Substitutions in an antibody Fv against an Aromatoleum ribbon-helix-helix protein

The target was a ribbon-helix-helix domain-containing protein from Aromatoleum.

Target sequence, with residues cited without a prefix: MCEYFVKADPIQYEQRTRTIRIHGVLTSIRLENMVWDILAEMAEEEHCTTNHLVVSFHDEILAHRGEVPNFASFLRITCMRHLRRKLTAAERALPNEPAPAPQLAPPRIVAVAGRS

Starting Fv, with heavy (H:) and light (L:) chains each numbered sequentially: VH: DVQLQESGPSLVKPSQTLSLTCSVTGDSVGSKSWSWIRKFPGNRLEYMGFVLANGITYYNPSLKSRISITRDTSKNQYYLDLNSVTTEDTATYYCANGLGSYWGQGTLVTVSA VL: DIVLTQSPATLSVTPGNSVSLSCRASQSISNQLHWYQQKSHESPRLLIKYATTLMSGIPSRFSGSGSGTDFTLSINSVETEDFGMYFCQQSESVHLTFGGGTKLEIK

The predicted pose of the binder on its target:
């Protein structure tokens, strides 16, 4: 188990900075390559570009909370929550899995109201 | 599979509003992102605008005072309104999904007196 | 706006020969470059997304390369159905833009 995680390809956690213009303001976002890849996957599921997805998250947080603090951390957590939701859906689809206990919706502590 | 079809007038007078409808089958207008693109005489493509699943729009800055993209999720349609048209707006208009992997067949709109 | 400059404007080729079409961006767009084909009386068709990823159903004679500012669409052994317009399009900006196009025509 530890060997699997320690031998992960370093390129996955190498960070890449993208500068995205959000309403005329250049915003630099530094994320791990794996996080950018998951964001691109999420964007393709909604038939949009990664930059459209990122800007749309920013705009939703701003509309709901009036500010956008700690945006990179929000994006990382959003990717983790996305993967967790996909895993839960896949487990319910398996014919040999016992029905999972009902799961409560994740706490709505995050500023992104109205996402999906 | 996903199909898109443009509908609307083929002739519009200058100063009027050009209004087009895109009817979508095989996918949900409310859960995906959609765009309008036009092709001018001379084979130049122009991206007009984009509506995201959450309803946020991004318009071509050259059109931003004249363009509106809206949706009706109950009809599974989205719309283009382009105000104050001139003969320079004569083009073939396409609807497409946000990544450009599905396109309508296009509709020629001529702006002429 | 991110300007995409395609060259040449017109490319004449005998079927069976190979060609390369150029797209140059006015600023770095990383891999956010896509290639479309439009034949006469047809809607545009997405050939390649993200500079190098061939779309399903597109013949393997098409390939894309490049990153940053310089991008190339290559067609090995051009066939008669390949003639038409080719456009590049960038998605680095939320305002998407197209290149001016390259007309591929029979020599």
């Amino acid at each position: 188990m530890c060997e699997y995680f320690v031998k992960a390809d370093p390129i996955q956690y190498e960070q890449r900075t993208r500068t995205i213009r959000i309403h005329g303001v250049l915003t630099s976002i530094r994320l791990e390559n794996m996080v950018w890849d998951i964001l691109a996957e999420m964007a393709e599921e909604e038939h949009c570009t990664t930059n459209h997805l990122v800007v749309s998250f920013h705009d939703e947080i701003l509309a709901h909370r009036g500010e956008v603090p700690n945006f990179a951390s929000f994006l990382r957590i959003t990717c983790m929550r996305h993967l967790r939701r996909k895993l839960t859906a896949a487990e319910r689809a398996l014919p040999n899995e016992p029905a999972p206990a009902p799961q409560l919706a994740p706490p709505r502590i995050v500023a992104v109201a109205g996402r999906s | 599979d996903v199909q898109l079809q443009e509908s609307g007038p083929s002739l519009v007078k200058p100063s009027q509003t050009l209004s087009l409808t895109c009817s979508v089958t095989g996918d949900s207008v409310g859960s995906k992102s959609w765009s309008w693109i036009r092709k001018f005489p001379g084979n130049r493509l122009e991206y007009m605008g984009f509506v995201l699943a959450n309803g946020i729009t991004y318009y071509n800055p050259s059109l931003k005072s004249r363009i509106s993209i809206t949706r009706d999720t109950s009809k599974n349609q989205y719309y283009l309104d382009l105000n104050s048209v001139t003969t320079e707006d004569t083009a073939t208009y396409y609807c497409a999904n946000g990544l450009g992997s599905y396109w309508g067949q296009g509709t020629l709109v001529t702006v002429s007196a | 706006d991110i300007v995409l400059t395609q060259s040449p404007a017109t490319l004449s080729v005998t079927p069976g020969n190979s060609v390369s079409l150029s797209c140059r961006a006015s600023q770095s767009i990383s891999n956010q470059l896509h290639w479309y084909q439009q034949k006469s009386h047809e809607s545009p068709r997405l050939l390649i997304k993200y500079a190098t990823t061939l779309m399903s159903g597109i013949p393997s004679r098409f390939s894309g390369s490049g990153s940053g500012t310089d991008f190339t669409l290559s067609i090995n052994s051009v066939e008669t159905e390949d003639f038409g317009m080719y456009f590049c399009q960038q998605s680095e900006s939320v305002h998407l833009t197209f290149g001016g196009g390259t007309k591929l025509e029979i020599k």

All structures and binding outcomes described here were computed predictions, not measurements.

1. Binding-wise, the H:p.Ser31Lys and H:p.Lys32Arg variant was predicted to improve on the starting design, and it became the incumbent. H:Lys32 had rested against Glu45, Glu46 and His47. Arginine kept the latter two contacts and hydrogen-bonded to the Glu45 backbone, while position H:31 only grazed Glu46. Extra positive charge may have suited this acidic helix end, but neither substitution could be credited alone.

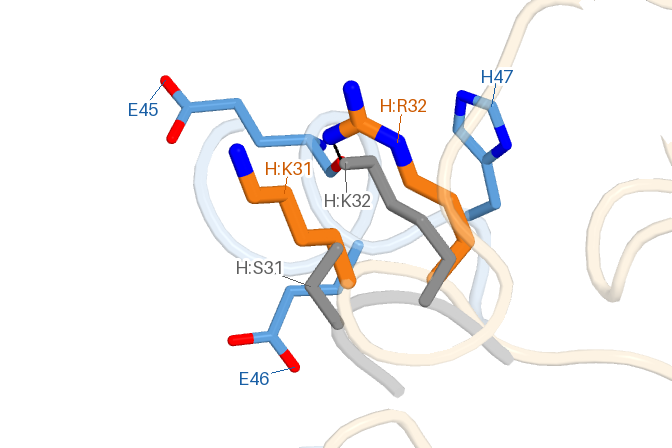
H:p.Lys32Arg and H:p.Ser31Lys near Glu45, Glu46 and His47, with old side chains gray, new ones orange and target residues blue. The close-ups each come from a single predicted structure, whose polar contacts are dashed; some don't hold up in repeat predictions, and the text doesn't count them.

2. The H:p.Leu52Arg and H:p.Tyr58Arg variant was expected to lose much of the incumbent's affinity and was discarded. H:Leu52 had touched Cys48, while H:Tyr58 had lain against His52 and Val55 and hydrogen-bonded to Asp59 and the Ser56 backbone. No reliable binding arrangement emerged, perhaps because two flexible, charged side chains could not replace that packing.

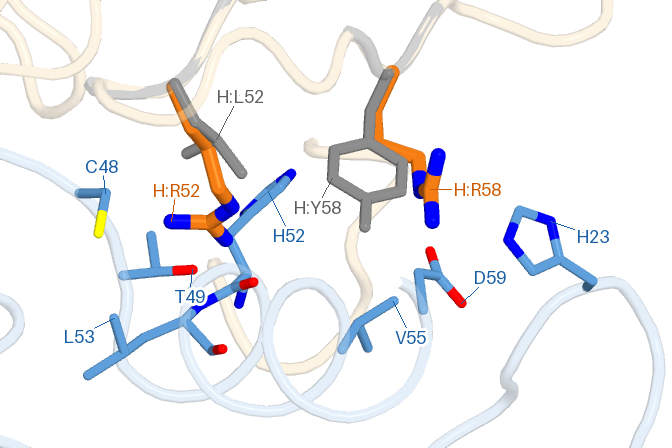
H:p.Leu52Arg and H:p.Tyr58Arg overlaid on the earlier pose, near Cys48, His52, Val55 and Asp59.

3. For the H:p.Arg32Leu variant, the computed verdict was strongly detrimental, and the incumbent stayed. The Fv could not be placed with confidence, so its new contacts were unknown. Leucine lacks both a positive charge and a side-chain donor for the Glu45 backbone, which plausibly made it a poor partner for this acidic patch.

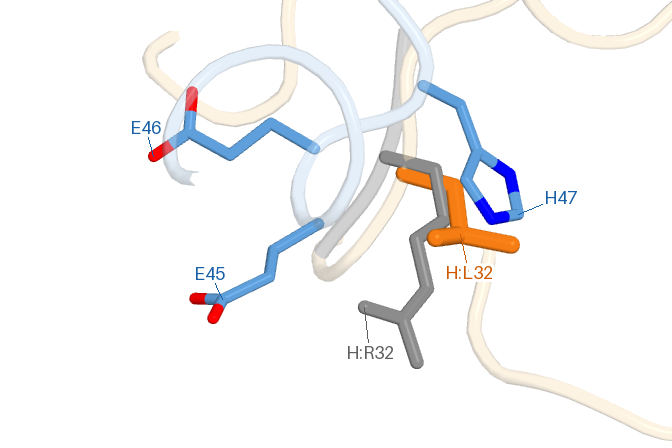
H:p.Arg32Leu overlaid on the earlier pose, beside Glu45, Glu46 and His47.

4. Predicted binding improved in the L:p.Gln27Asp and L:p.Ser93Asp variant, and both substitutions were carried forward. L:Gln27 had made no lasting contact, whereas L:Asp27 formed a salt bridge with Arg21. L:Ser93 had skimmed Asn51 and His52, whereas L:Asp93 met Arg21 and hydrogen-bonded through its backbone to His52. Acidic groups near Arg21 probably helped, although the paired change and a shift in pose obscured the cause.

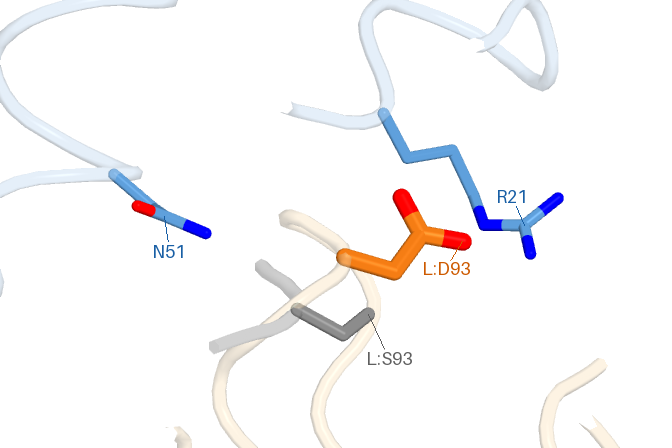
L:p.Ser93Asp with Arg21 and Asn51.

5. The H:p.Arg32Lys and H:p.Phe50Leu variant was expected to roughly match the incumbent's affinity and was not adopted. Lysine gave up the hydrogen bond to Glu45 but stayed against the acidic patch, and leucine touched His52 as phenylalanine had. The pose shifted, with H:Tyr58 gaining a bond to the Ser56 backbone. Preserving charge at one site and hydrophobicity at the other apparently sufficed.

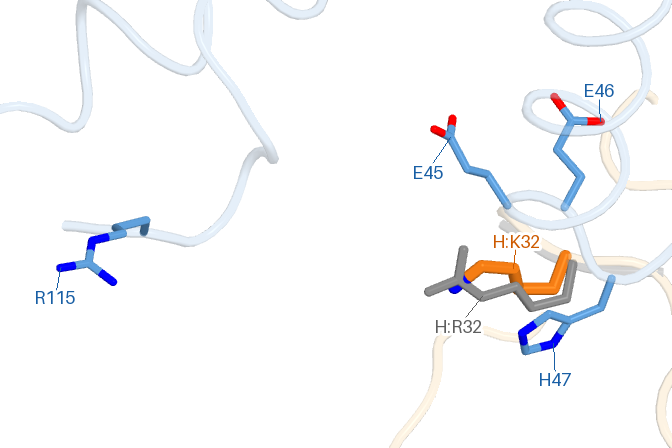
H:p.Arg32Lys with Glu45, Glu46 and His47.

6. The H:p.Arg32Lys and L:p.Glu92Asp variant was modelled as inconsequential, leaving the incumbent in place. Lysine again lost the bond to Glu45. The shorter acid at L:92 dropped its side-chain hydrogen bond to Asn51, kept its backbone one and gained a salt bridge with Arg21. These gains and losses may have cancelled.

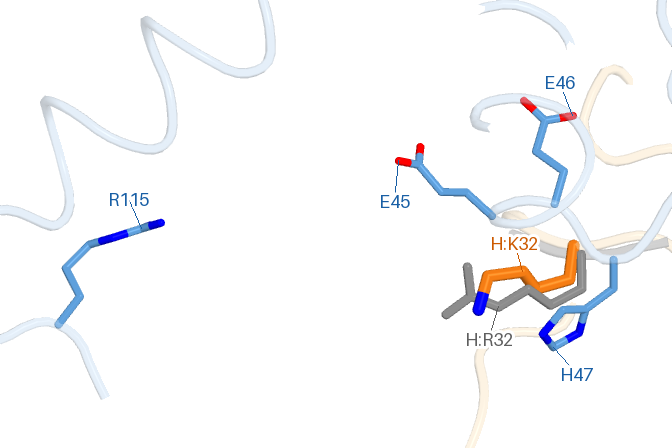
H:p.Arg32Lys beside Glu45, Glu46, His47 and Arg115.

7. Binding-wise, the L:p.Leu96Asp variant was predicted to be greatly improved, and it became the incumbent. Leucine had simply leaned on His52, whereas aspartate hydrogen-bonded to it. Elsewhere, H:Ser33 gained contact with Cys48 and H:Leu99 with Thr49, though the salt bridge from L:Asp27 to Arg21 disappeared. A histidine ring can donate a hydrogen bond, so a carboxylate probably satisfied a polar group that leucine could only cover.

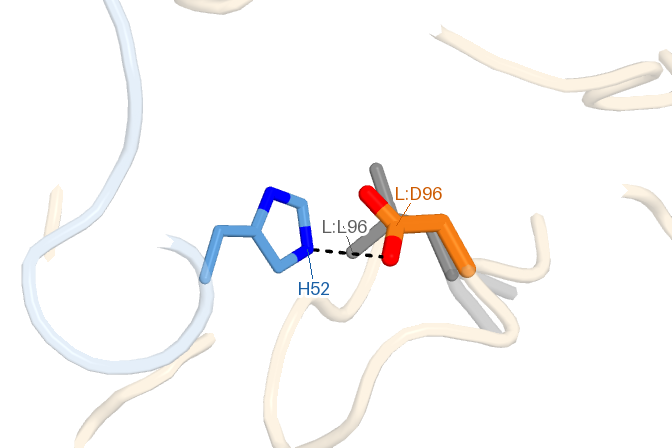
L:p.Leu96Asp with His52.

8. The H:p.Lys31Ser variant was expected to keep about the same affinity, and the incumbent retained lysine. Either residue only brushed Glu45 and Glu46. Reverting one member of an earlier pair tests its contribution, and here the charge at H:31 appeared dispensable.

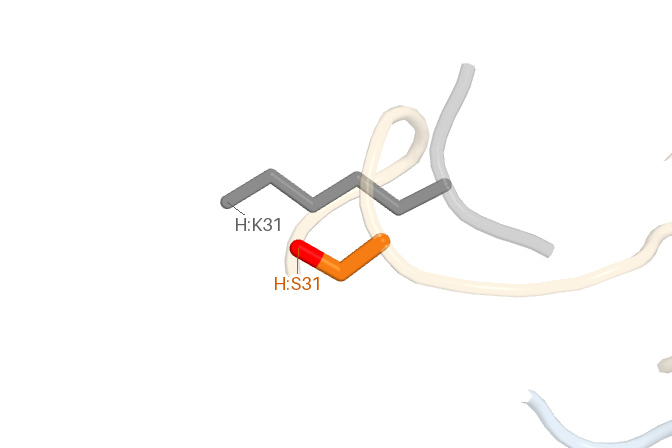
H:p.Lys31Ser, with no target residue close enough to be drawn.

9. The computed verdict on the H:p.Tyr102Phe and L:p.Ser91Trp variant was detrimental, and it was set aside. Position H:102 remained at the fringe of His47, and tryptophan contacted Thr49 and His52 as serine had. Salt bridges to Arg21 appeared, but H:Leu99 lost Glu44 and Thr49, and H:Ser33 lost Cys48. The bulky indole may have disturbed the neighbouring heavy-chain loops, though it was not tested alone.

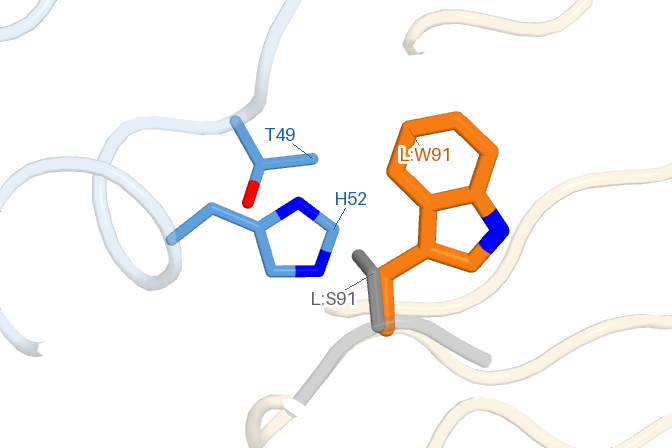
L:p.Ser91Trp with Thr49 and His52.

10. Predicted binding was essentially unchanged in the L:p.Ser91Gly variant, which was not kept. Removing the side chain left only glancing contact with Thr49 and His52, while L:Asp27 regained its salt bridge with Arg21. The serine's packing therefore seemed either minor or easily compensated.

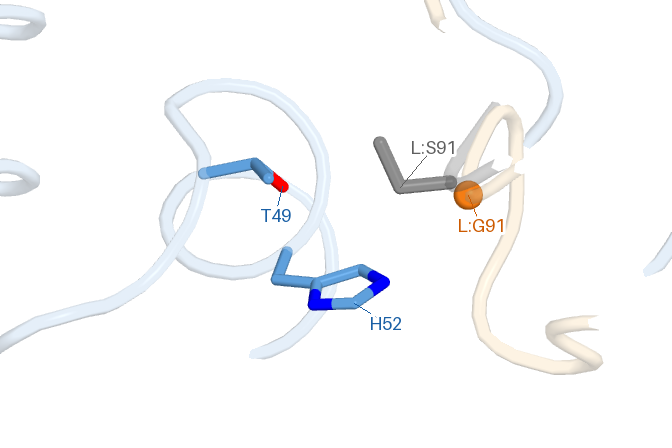
L:p.Ser91Gly with Thr49 and His52.

11. The H:p.Gly98Tyr and H:p.Leu99Gly variant was expected to lose a great deal of affinity and was rejected. Tyrosine reached His47, Cys48, Thr49 and His52, even hydrogen-bonding to the last, but the main-chain bond between H:Gly98 and His47 vanished. H:Gly99 kept its own backbone bond while losing all of leucine's packing. The new contacts apparently could not repay the loss of the loop's original fit.

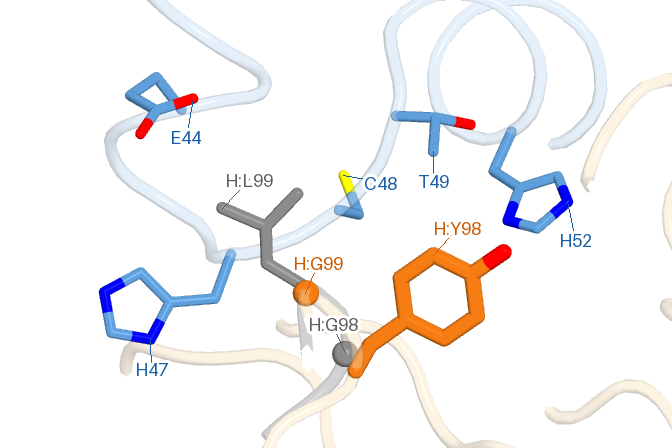
H:p.Gly98Tyr and H:p.Leu99Gly with Glu44, His47, Cys48, Thr49 and His52.

12. The H:p.Phe50Trp and H:p.Leu99Phe variant was modelled as detrimental, so the incumbent stood. Tryptophan still met His52. Phenylalanine preserved leucine's contacts with His47 and Thr49 but not those with Glu44 and Cys48, and H:Ser33 and H:Leu52 also lost touch with Cys48. One or both larger side chains may have prevented a close fit there.

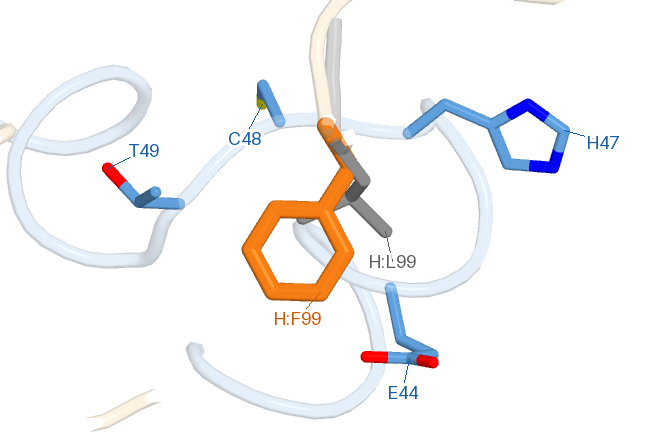
H:p.Leu99Phe with Glu44, His47, Cys48 and Thr49.

13. Binding-wise, the H:p.Lys31Tyr variant was predicted to be about unchanged, and lysine stayed. Tyrosine made the same marginal contact with Glu45 and Glu46. Small, charged and aromatic residues had now performed alike at H:31, suggesting a position outside the working interface.

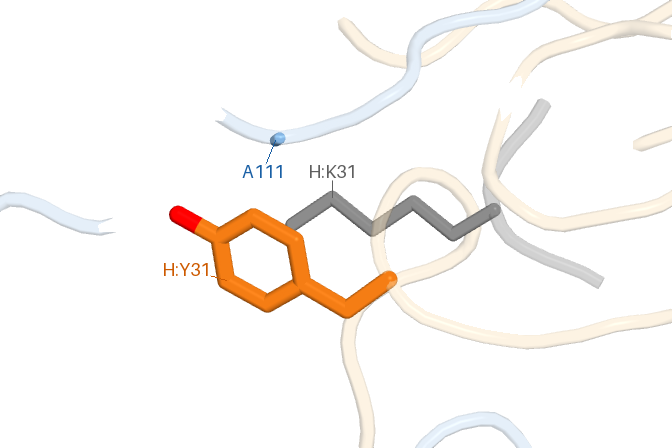
H:p.Lys31Tyr with Ala111.

14. The L:p.Gln32Arg and L:p.Asp93Ser variant was expected to lose affinity sharply and was dropped. L:Arg32 hydrogen-bonded to Asn51, which glutamine had touched, but brought positive charge close to Arg18. In the incumbent, L:Asp93 lay along Arg21, Ile22 and His23 and bonded to the backbones of His23 and Gly24. Serine kept only the main-chain bond to His52, and the pose shifted. Repulsion and lost contacts could both have contributed.

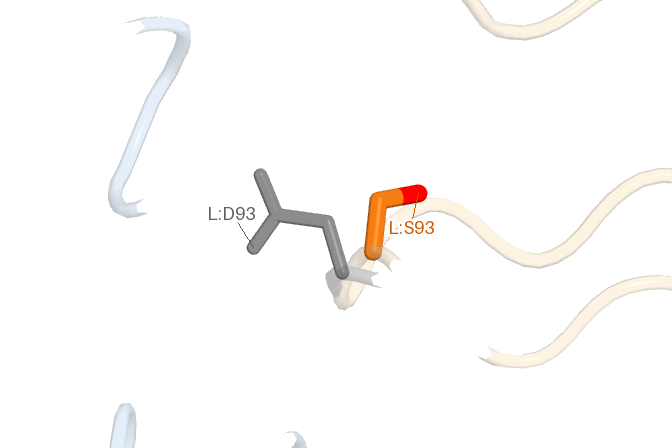
L:p.Asp93Ser, with the earlier binder overlaid on the new pose and no target residue close enough to be drawn.

15. For the H:p.Asn54Thr variant, the computed verdict was inconsequential, and asparagine was retained. Its hydrogen bond to Glu60 gave way to a faint contact from threonine. That bond seemed to add little, as often happens when water can satisfy the same groups.

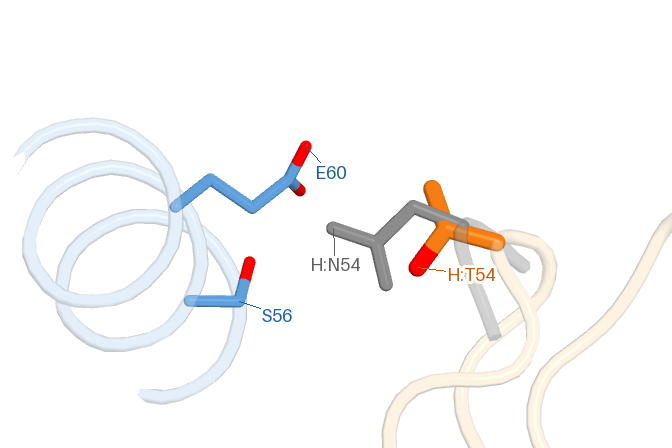
H:p.Asn54Thr with Ser56 and Glu60.

16. Predicted binding was severely impaired in the H:p.Asp27Arg and H:p.Ser33Pro variant, which was not adopted. Position H:27 went from grazing His47 to having no stable contact. Proline touched Glu46, His47 and Cys48 but lacked serine's main-chain bond to Glu46, and neighbouring H:Arg32 lost its hold on Glu45 and Glu46. Proline's rigid ring and missing amide hydrogen offered a likely explanation, although its effect was not isolated.

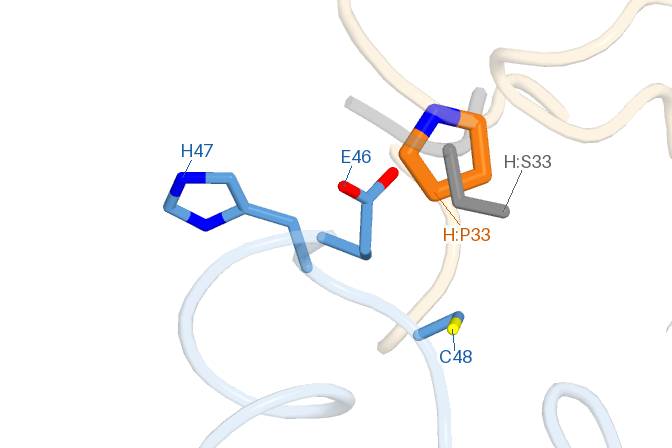
H:p.Ser33Pro with Glu46, His47 and Cys48.

The best design overall was variant 7, carrying H:p.Ser31Lys, H:p.Lys32Arg, L:p.Gln27Asp, L:p.Ser93Asp and L:p.Leu96Asp. It was predicted to bind far better than the starting Fv, with a confidently modelled interface.

Final sequence: VH: DVQLQESGPSLVKPSQTLSLTCSVTGDSVGKRSWSWIRKFPGNRLEYMGFVLANGITYYNPSLKSRISITRDTSKNQYYLDLNSVTTEDTATYYCANGLGSYWGQGTLVTVSA VL: DIVLTQSPATLSVTPGNSVSLSCRASDSISNQLHWYQQKSHESPRLLIKYATTLMSGIPSRFSGSGSGTDFTLSINSVETEDFGMYFCQQSEDVHDTFGGGTKLEIK

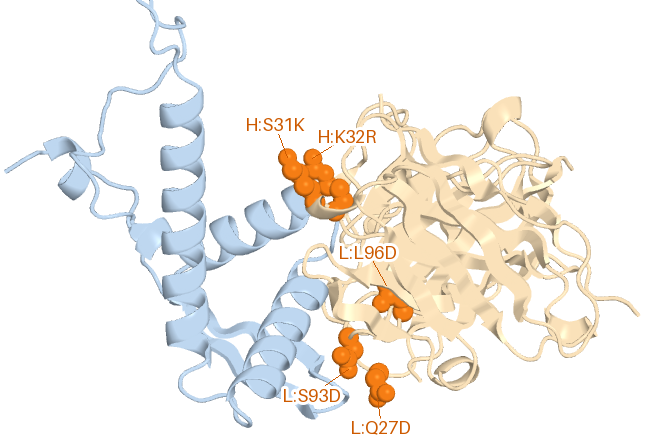
The whole final complex, with the target pale blue, the binder pale orange and side chains that differ from the start as orange spheres.

On the light chain, the predictions favored acidic partners for the target's histidines and arginines. The clearest case was aspartate at L:96, hydrogen-bonded to His52, the only gain traced to a single substitution. Aspartate at L:93, against the stretch from Arg21 to Gly24, had support from paired changes only. Either acid appeared acceptable at L:92, and a small residue suited L:91.

On the heavy chain, they favored arginine or lysine at H:32 beside Glu45 and Glu46, along with main-chain hydrogen bonds from H:Ser33 to Glu46 and from H:Gly98 and H:Leu99 to His47. The best design also kept leucines at H:52 and H:99 against Cys48, and tyrosine at H:58 bonded to Asp59. Positions H:31 and H:54 tolerated the changes tried.

The predictions argued against leucine at H:32. With less certainty, because the substitutions came in pairs, they also disfavored proline at H:33, arginines at H:52 and H:58, positive charge near Arg18, loss of the H:99 side chain, and larger aromatics crowding the segment from His47 to His52.